Biochemist: How does a nanobody hold on to a helical surface where greasy side chains lie among positively charged lysines and arginines? That is the problem at this site on a bacterial CHP02436-containing protein.

The target sequence is: MKENVVVNKSKAFAIRIIRLYQYLLSDKKEYILSKQLLRSGTSIGANVKEAIQGQSKKDFIAKMQISLKEASETEYWLDLLHETDYLDENQYISINNDCVELIKLLTSIIKQSKE

The starting nanobody is: EVQLVESGGGLVQPGGSLRLSCAASGRTSSIFLSAWYRQAPGKGRELVAGILKAGYIFYADSVKGRFTISRDNAKNTLYLQMNSLRPEDTAVYYCVADLDDSDDEGEPSEDYFLYWGQGTLVTVSS

The two are predicted to dock like this:
């Protein structure tokens, strides 16, 4: 059985998002944007897992599209946290690169699945 | 709406154990995050532990290795097993639920609502 790159990367990203959430709560006392970030950022991997466990090609594509929507939303929350100075440049670039990588990977998977 | 009812608090000696329970009712299928917060006298509320709908679990550094969060989905019940209790763990413990309401209304960014139980007092004292 082949190891699934998007499953592994989306899980690793979810763990990073959880750690960022804890940091924002404890160190920055930021409670509003961090909640949105937690929901969207961990939902990427949750929807990838549901897609892999799905029964049909249509279900797979639909769940991957939801995952991509959540990844795009996560990019937006990261941008806002950066623009409002809750994340410094190095923190932002590091996690945003991972988010963009997932967006590109999910986009490619969806295009290939429609072929 | 979600209603949360905590139980299991009480007086315990240092080094002892307690198990907190939180029964959830209402829109429990919409719960995204189940968590325990605590508030010690004269202090702010502190996130103690959380478990996400997808199964991710996390802890505050101050309780790692001593506390275990779990849930029983069939019973809609959240648990916090607290071992090796210390006087500094004395607090009111709150069960907290955070919902993903975006699916119901398509209202994405405005849901900052957390649901809180009434709290259960844990006192760790000789």
């Amino acid at each position: 059985m082949k190891e699934n790159v998007v499953v592994n990367k989306s899980k690793a990203f979810a763990i990073r998002i959880i750690r960022l959430y804890q940091y924002l709560l404890s160190d920055k006392k930021e409670y509003i944007l961090s909640k949105q970030l937690l929901r969207s950022g961990t939902s990427i991997g949750a929807n990838v897992k549901e897609a892999i466990q799905g029964q049909s090609k249509k279900d797979f594509i639909a769940k991957m599209q939801i995952s991509l929507k959540e990844a795009s939303e996560t990019e937006y929350w990261l941008d806002l946290l950066h623009e409002t100075d809750y994340l410094d440049e190095n923190q932002y670039i590091s996690i945003n690169n991972d988010c963009v990588e997932l967006i590109k990977l999910l986009t490619s998977i969806i295009k290939q699945s429609k072929e | 709406e979600v209603q949360l009812v905590e139980s299991g608090g009480g007086l315990v000696q240092p080094g002892g154990s307690l198990r907190l329970s939180c029964a959830a009712s209402g829109r429990t299928s919409s719960i995204f995050l189940s968590a325990w917060y605590r508030q010690a006298p004269g202090k702010g509320r502190e996130l103690v532990a959380g478990i996400l709908k997808a199964g991710y679990i996390f802890y505050a550094d101050s309780v790692k290795g001593r506390f275990t969060i779990s849930r029983d989905n069939a019973k809609n019940t959240l648990y916090l097993q607290m071992n090796s209790l210390r006087p500094e763990d004395t607090a009111v413990y709150y069960c907290v639920a955070d919902l993903d309401d975006s699916d119901d209304e398509g209202e994405p960014s405005e849901d900052y609502f957390l649901y809180w139980g009434q709290g259960t007092l844990v006192t760790v004292s000789s």

Structural biologist: All the structures and changes in binding here are computed, with nothing measured. Numbering is sequential along each chain and follows no antibody scheme. Each step makes one or more swaps in the best design so far, the template.

Biochemist: We begin with A54N, E105W and E110S. What do those residues touch?

Structural biologist: Ala54 in the binder's CDR2 loop grazes target Ala46, while the two CDR3 glutamates have no lasting contact. The combination is predicted to be very damaging, and no reliable bound pose emerges. Crowding at position 54 or the loss of negative charge could be responsible.

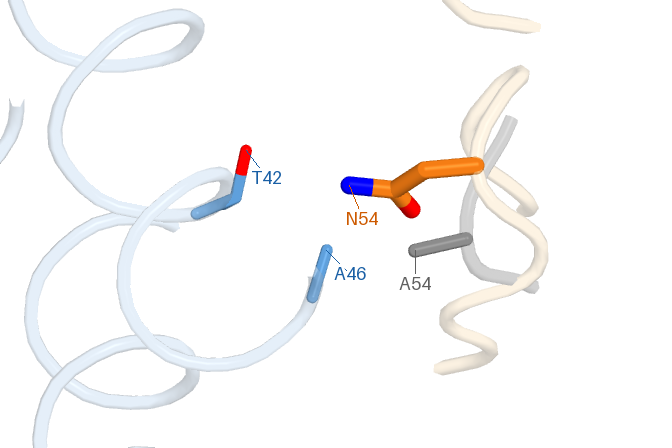
A54N beside target Thr42 and Ala46, with the old side chain gray, the new one orange and target residues blue. These views use one predicted model apiece and draw its polar contacts as dashes; the text follows the consensus of the predictions, so the two can differ.

Biochemist: What about F58T, Y59H and Y112V?

Structural biologist: In CDR2, Phe58 rests against target Ile18, Tyr21 and Gln22, and the Tyr59 backbone hydrogen-bonds to that glutamine. Tyr112 in CDR3 lies on target Ile32. Replacing all three is predicted to be severely harmful. The binder cannot be placed confidently, perhaps because so much aromatic surface is gone.

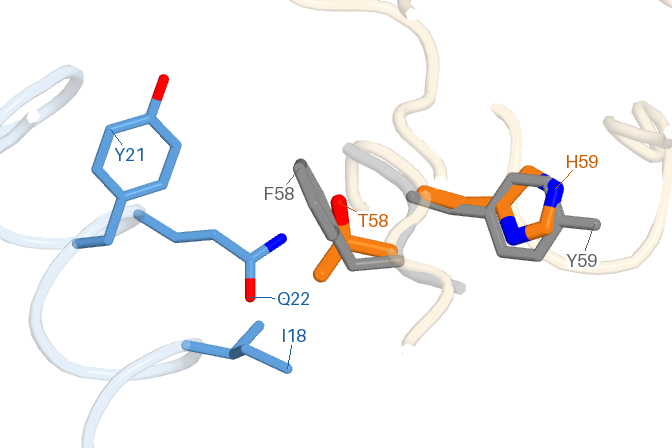
F58T and Y59H laid onto the template's pose, with target Ile18, Tyr21 and Gln22.

Biochemist: And P108G?

Structural biologist: Pro108 in CDR3 only brushes target Gln36. This swap is predicted to be advantageous and enters the template. The glycine has no steady partner, so contacts don't explain the gain, though a more flexible loop may settle more easily.

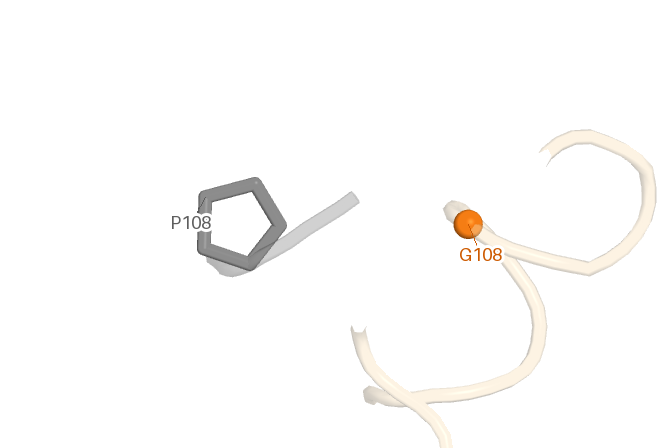
P108G, with the earlier binder laid onto the new pose.

Biochemist: What does Y56F do?

Structural biologist: Tyr56 in CDR2 sits against target Ala14, Ile18 and Thr42. Removing its hydroxyl is predicted to be harmful. Phenylalanine keeps the first two contacts but loses Thr42, suggesting that the polar tip suits the threonine. Target Lys35 also loses its packing with binder Asp98 and its hydrogen bond to the binder's Asp111 backbone.

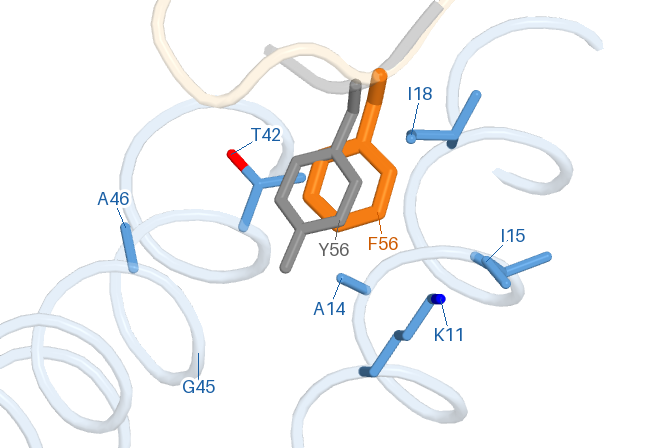
Y56F among target residues including Ala14, Ile18 and Thr42.

Biochemist: How about Y59N?

Structural biologist: Tyr59 bonds to target Gln22 through its backbone. The swap is predicted to be damaging, and asparagine barely reaches Gln22. The ring probably helps hold the backbone where that bond can form.

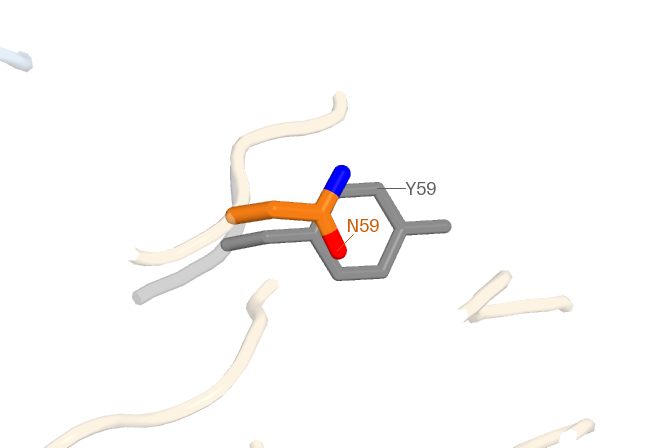
Y59N in the binder's CDR2.

Biochemist: Next is D98K, in CDR3.

Structural biologist: Asp98 lies against target Lys35 and forms a salt bridge with it. Reversing the charge is predicted to be highly damaging, leaving no dependable pose. The likely cause is repulsion between two lysines where opposite charges had paired.

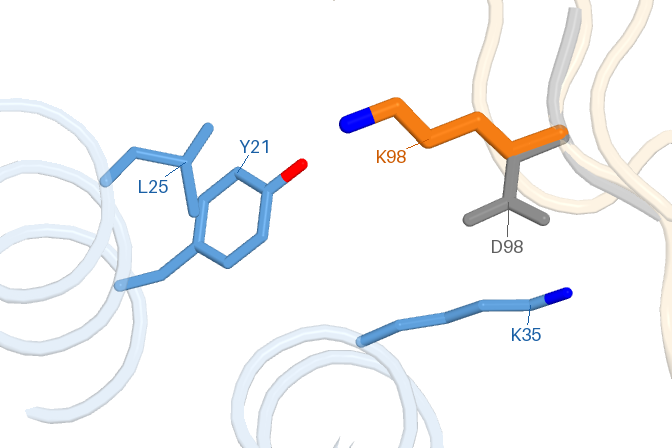
D98K laid onto the template's pose, with target Tyr21, Leu25 and Lys35.

Biochemist: What happens with S109G and Y112E together?

Structural biologist: In this template's CDR3, Ser109 has no stable contact and Tyr112 only skims target Lys35 and Gln36. The pair is predicted to be helpful, and both are carried forward. Neither new residue holds the target steadily, and the binder's Asp111 backbone bond to target Lys35 is lost, so contacts don't account for it. Extra negative charge near a basic surface might.

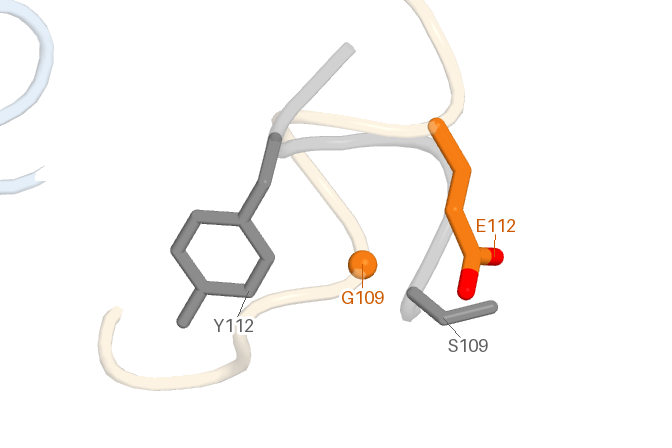
S109G and Y112E, with the earlier binder laid onto the new pose.

Biochemist: And D98E?

Structural biologist: Asp98 still bridges to target Lys35. Lengthening it is predicted to be tolerated, with no real change, so the template stays. Glutamate gives up the salt bridge but packs against Lys35 and hydrogen-bonds to target Tyr21, apparently an even trade.

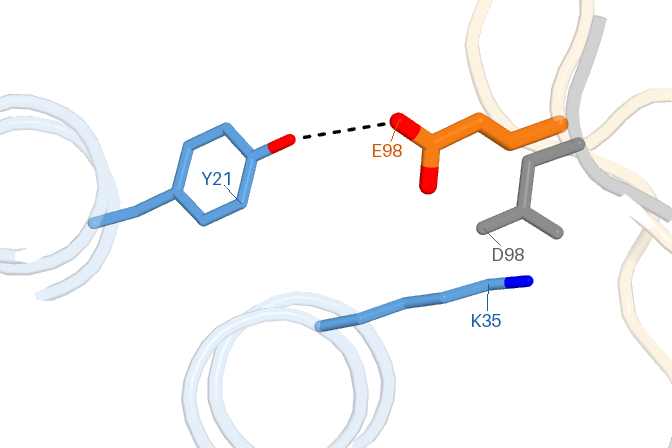
D98E with target Tyr21 and Lys35.

Biochemist: The next step pairs E107I with L114I.

Structural biologist: Both are in CDR3, where Glu107 has no regular partner and Leu114 lightly touches target Lys35. These swaps are predicted to be harmless but bring no gain, and they are not kept. The isoleucines engage as little as their predecessors, and a new hydrogen bond from binder Asp101 to target Gln36 makes no evident difference.

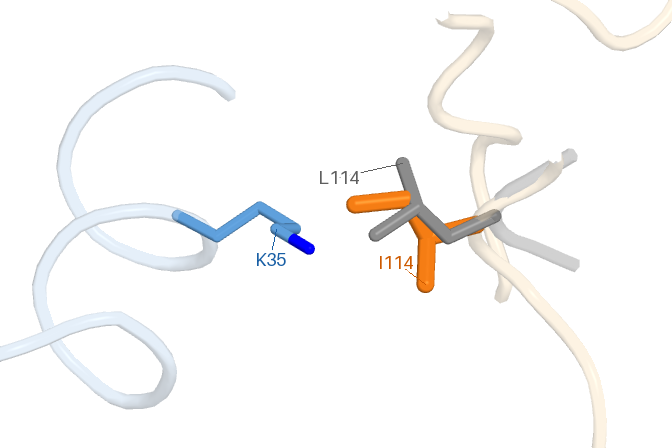
L114I beside target Lys35.

Biochemist: What of Y59M with S102L?

Structural biologist: Tyr59 supplies the backbone bond to target Gln22, and Ser102 in CDR3 grazes target Arg39. This step is predicted to be very harmful. Methionine loses the bond and only brushes Gln22, as asparagine does, while leucine just reaches target Glu70. That fits a supporting role for the tyrosine, though the leucine may share the blame.

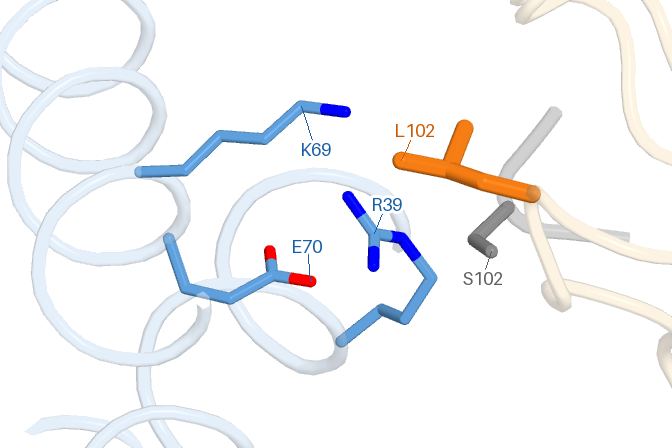
S102L with target Arg39, Lys69 and Glu70.

Biochemist: Now L33V, E107H and L114D.

Structural biologist: Leu33 in CDR1 has glancing contact with target Tyr21 and Leu38, Glu107 has no steady partner, and Leu114 skims target Lys35. Together the swaps are predicted to be advantageous, and all three join the template. Val33 packs against Leu38, Asp114 forms a salt bridge with Lys35, and His107 brushes that lysine. The binder's Asp111 backbone bond returns, and its Glu112 settles on target Tyr31. Both closer packing and charge pairing plausibly contribute.

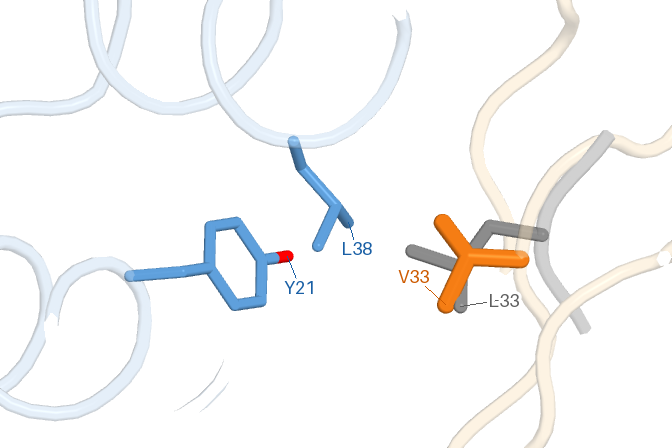
L33V with target Tyr21 and Leu38.

Biochemist: How do D98E, G108V and F113H fare?

Structural biologist: Asp98 packs and pairs with target Lys35, Gly108 grazes target Ile32, and Phe113 lightly touches target Tyr21, Leu25 and Lys35. The set is predicted to be severely damaging. Glu98 again meets Tyr21 and Lys35, but Val108 and His113 find no steady contact, and the pose shifts. Binder Leu47 and Phe58 gain packing on target Leu25 and Tyr21, respectively, while the Asp111 bond and the packing on target Thr42 and Tyr31 disappear. Since D98E alone is tolerated in an earlier template, I suspect the other two swaps reshape CDR3.

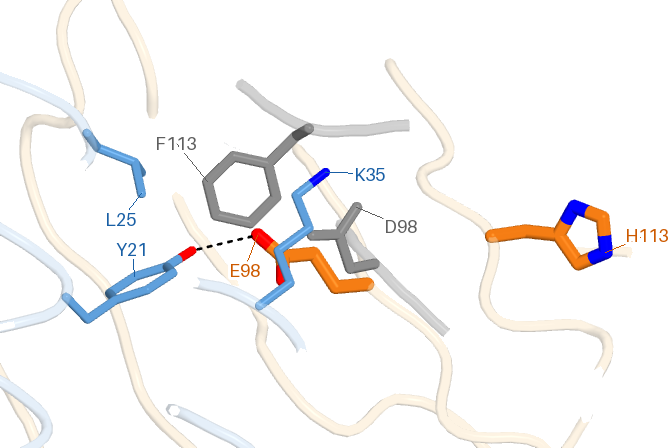
D98E and F113H with target Tyr21, Leu25 and Lys35.

Biochemist: What about Y56F combined with E112G?

Structural biologist: Tyr56 covers target Ala14, Ile18 and Thr42, and Glu112 leans on target Tyr31. The pair is predicted to be highly harmful. Phe56 again loses Thr42, Gly112 only skims target Tyr31 and Lys35, and the binder's Asp111 backbone bond goes. The drop exceeds that for Y56F alone, which hints that the glutamate matters, although the templates differ.

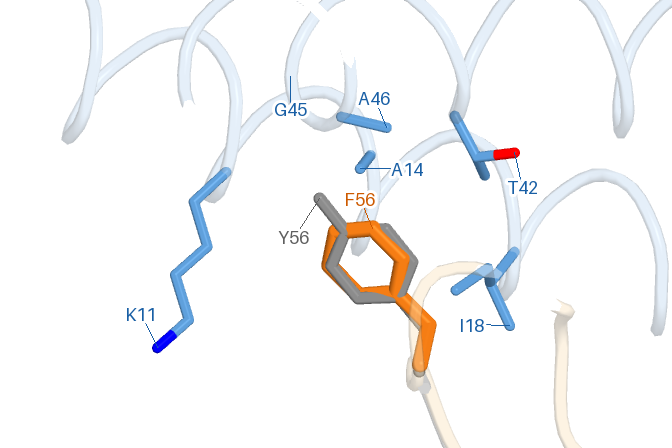
Y56F with nearby target residues, including Ala14, Ile18 and Thr42.

Biochemist: And H107E, which restores the starting residue?

Structural biologist: His107 has just a light contact with target Lys35. Going back is predicted to be harmless, leaving things about level, and the template keeps histidine. Glutamate has no steady contact, so the earlier three-swap gain probably comes from Val33, Asp114 or both.

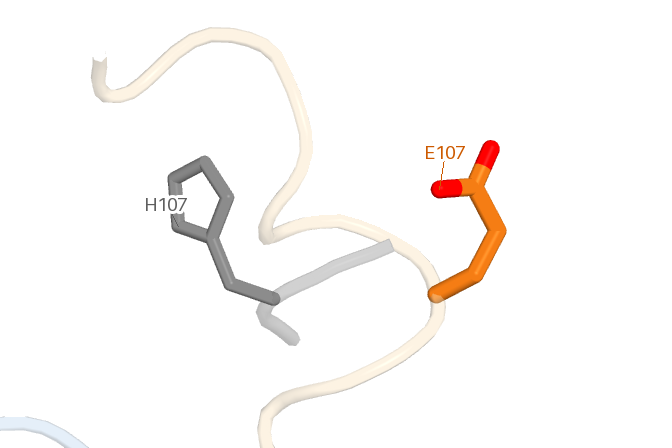
H107E, with the earlier binder laid onto the new pose.

Biochemist: E112Y also restores a starting residue. What happens?

Structural biologist: Glu112 rests on target Tyr31. This reversal is predicted to be very damaging. Tyrosine packs there too, but the binder's Asp111 backbone lets go of target Lys35. Packing alone seems insufficient, and the acid may help through its charge or by positioning its neighbor.

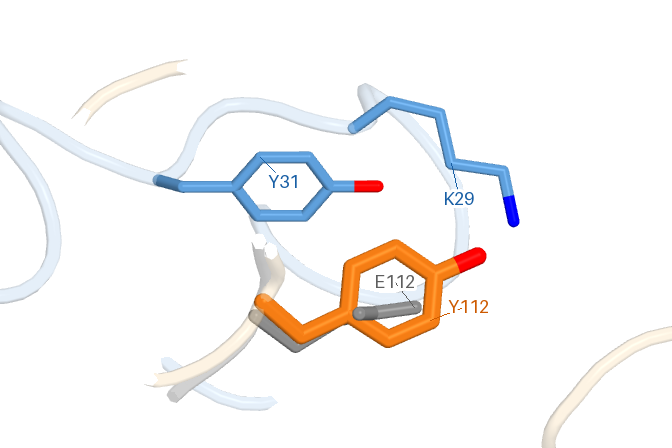
E112Y with target Lys29 and Tyr31.

Biochemist: What about Y56I with E112F?

Structural biologist: Tyr56 lies across target Ala14, Ile18 and Thr42, and Glu112 against target Tyr31. Changing both is predicted to be severely harmful, and no trustworthy pose results. Each swap removes a polar group, in line with the other losses at these positions, but their effects can't be separated.

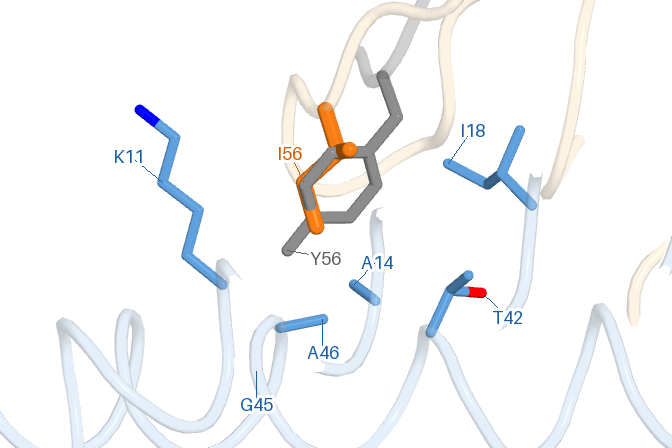
Y56I with target residues including Ala14, Ile18 and Thr42.

Biochemist: Which design comes out best overall?

Structural biologist: The one carrying L33V, E107H, P108G, S109G, Y112E and L114D. It is predicted to bind far better than the start, with a confidently modelled interface.

Its sequence is: EVQLVESGGGLVQPGGSLRLSCAASGRTSSIFVSAWYRQAPGKGRELVAGILKAGYIFYADSVKGRFTISRDNAKNTLYLQMNSLRPEDTAVYYCVADLDDSDDEGHGGEDEFDYWGQGTLVTVSS

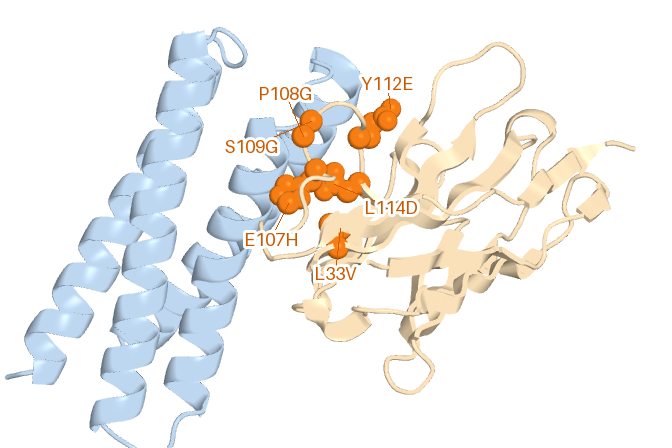
The whole final complex, with the target pale blue, the binder pale orange and side chains that differ from the start as orange spheres.

Biochemist: So what does this target want from a binder?

Structural biologist: The predictions favor hydrophobic packing from CDR1 and CDR2 beside an acidic CDR3. Binder Phe32, Val33 and Leu52 gather around target Leu38, while the rings of Tyr56 and Phe58 cover target Ile18. Tyrosine is preferred at binder position 56, where it reaches target Thr42, and at 59, whose backbone bonds to target Gln22.

Target Lys35 is the polar focus, taking salt bridges from binder Asp98 and Asp114 and a backbone hydrogen bond from Asp111. In the same loop, the predictions favor glutamate at 112 and glycine at 108, while 107 accepts varied side chains. They argue against a positive charge at 98, an aromatic ring at 112, and giving up either CDR2 tyrosine.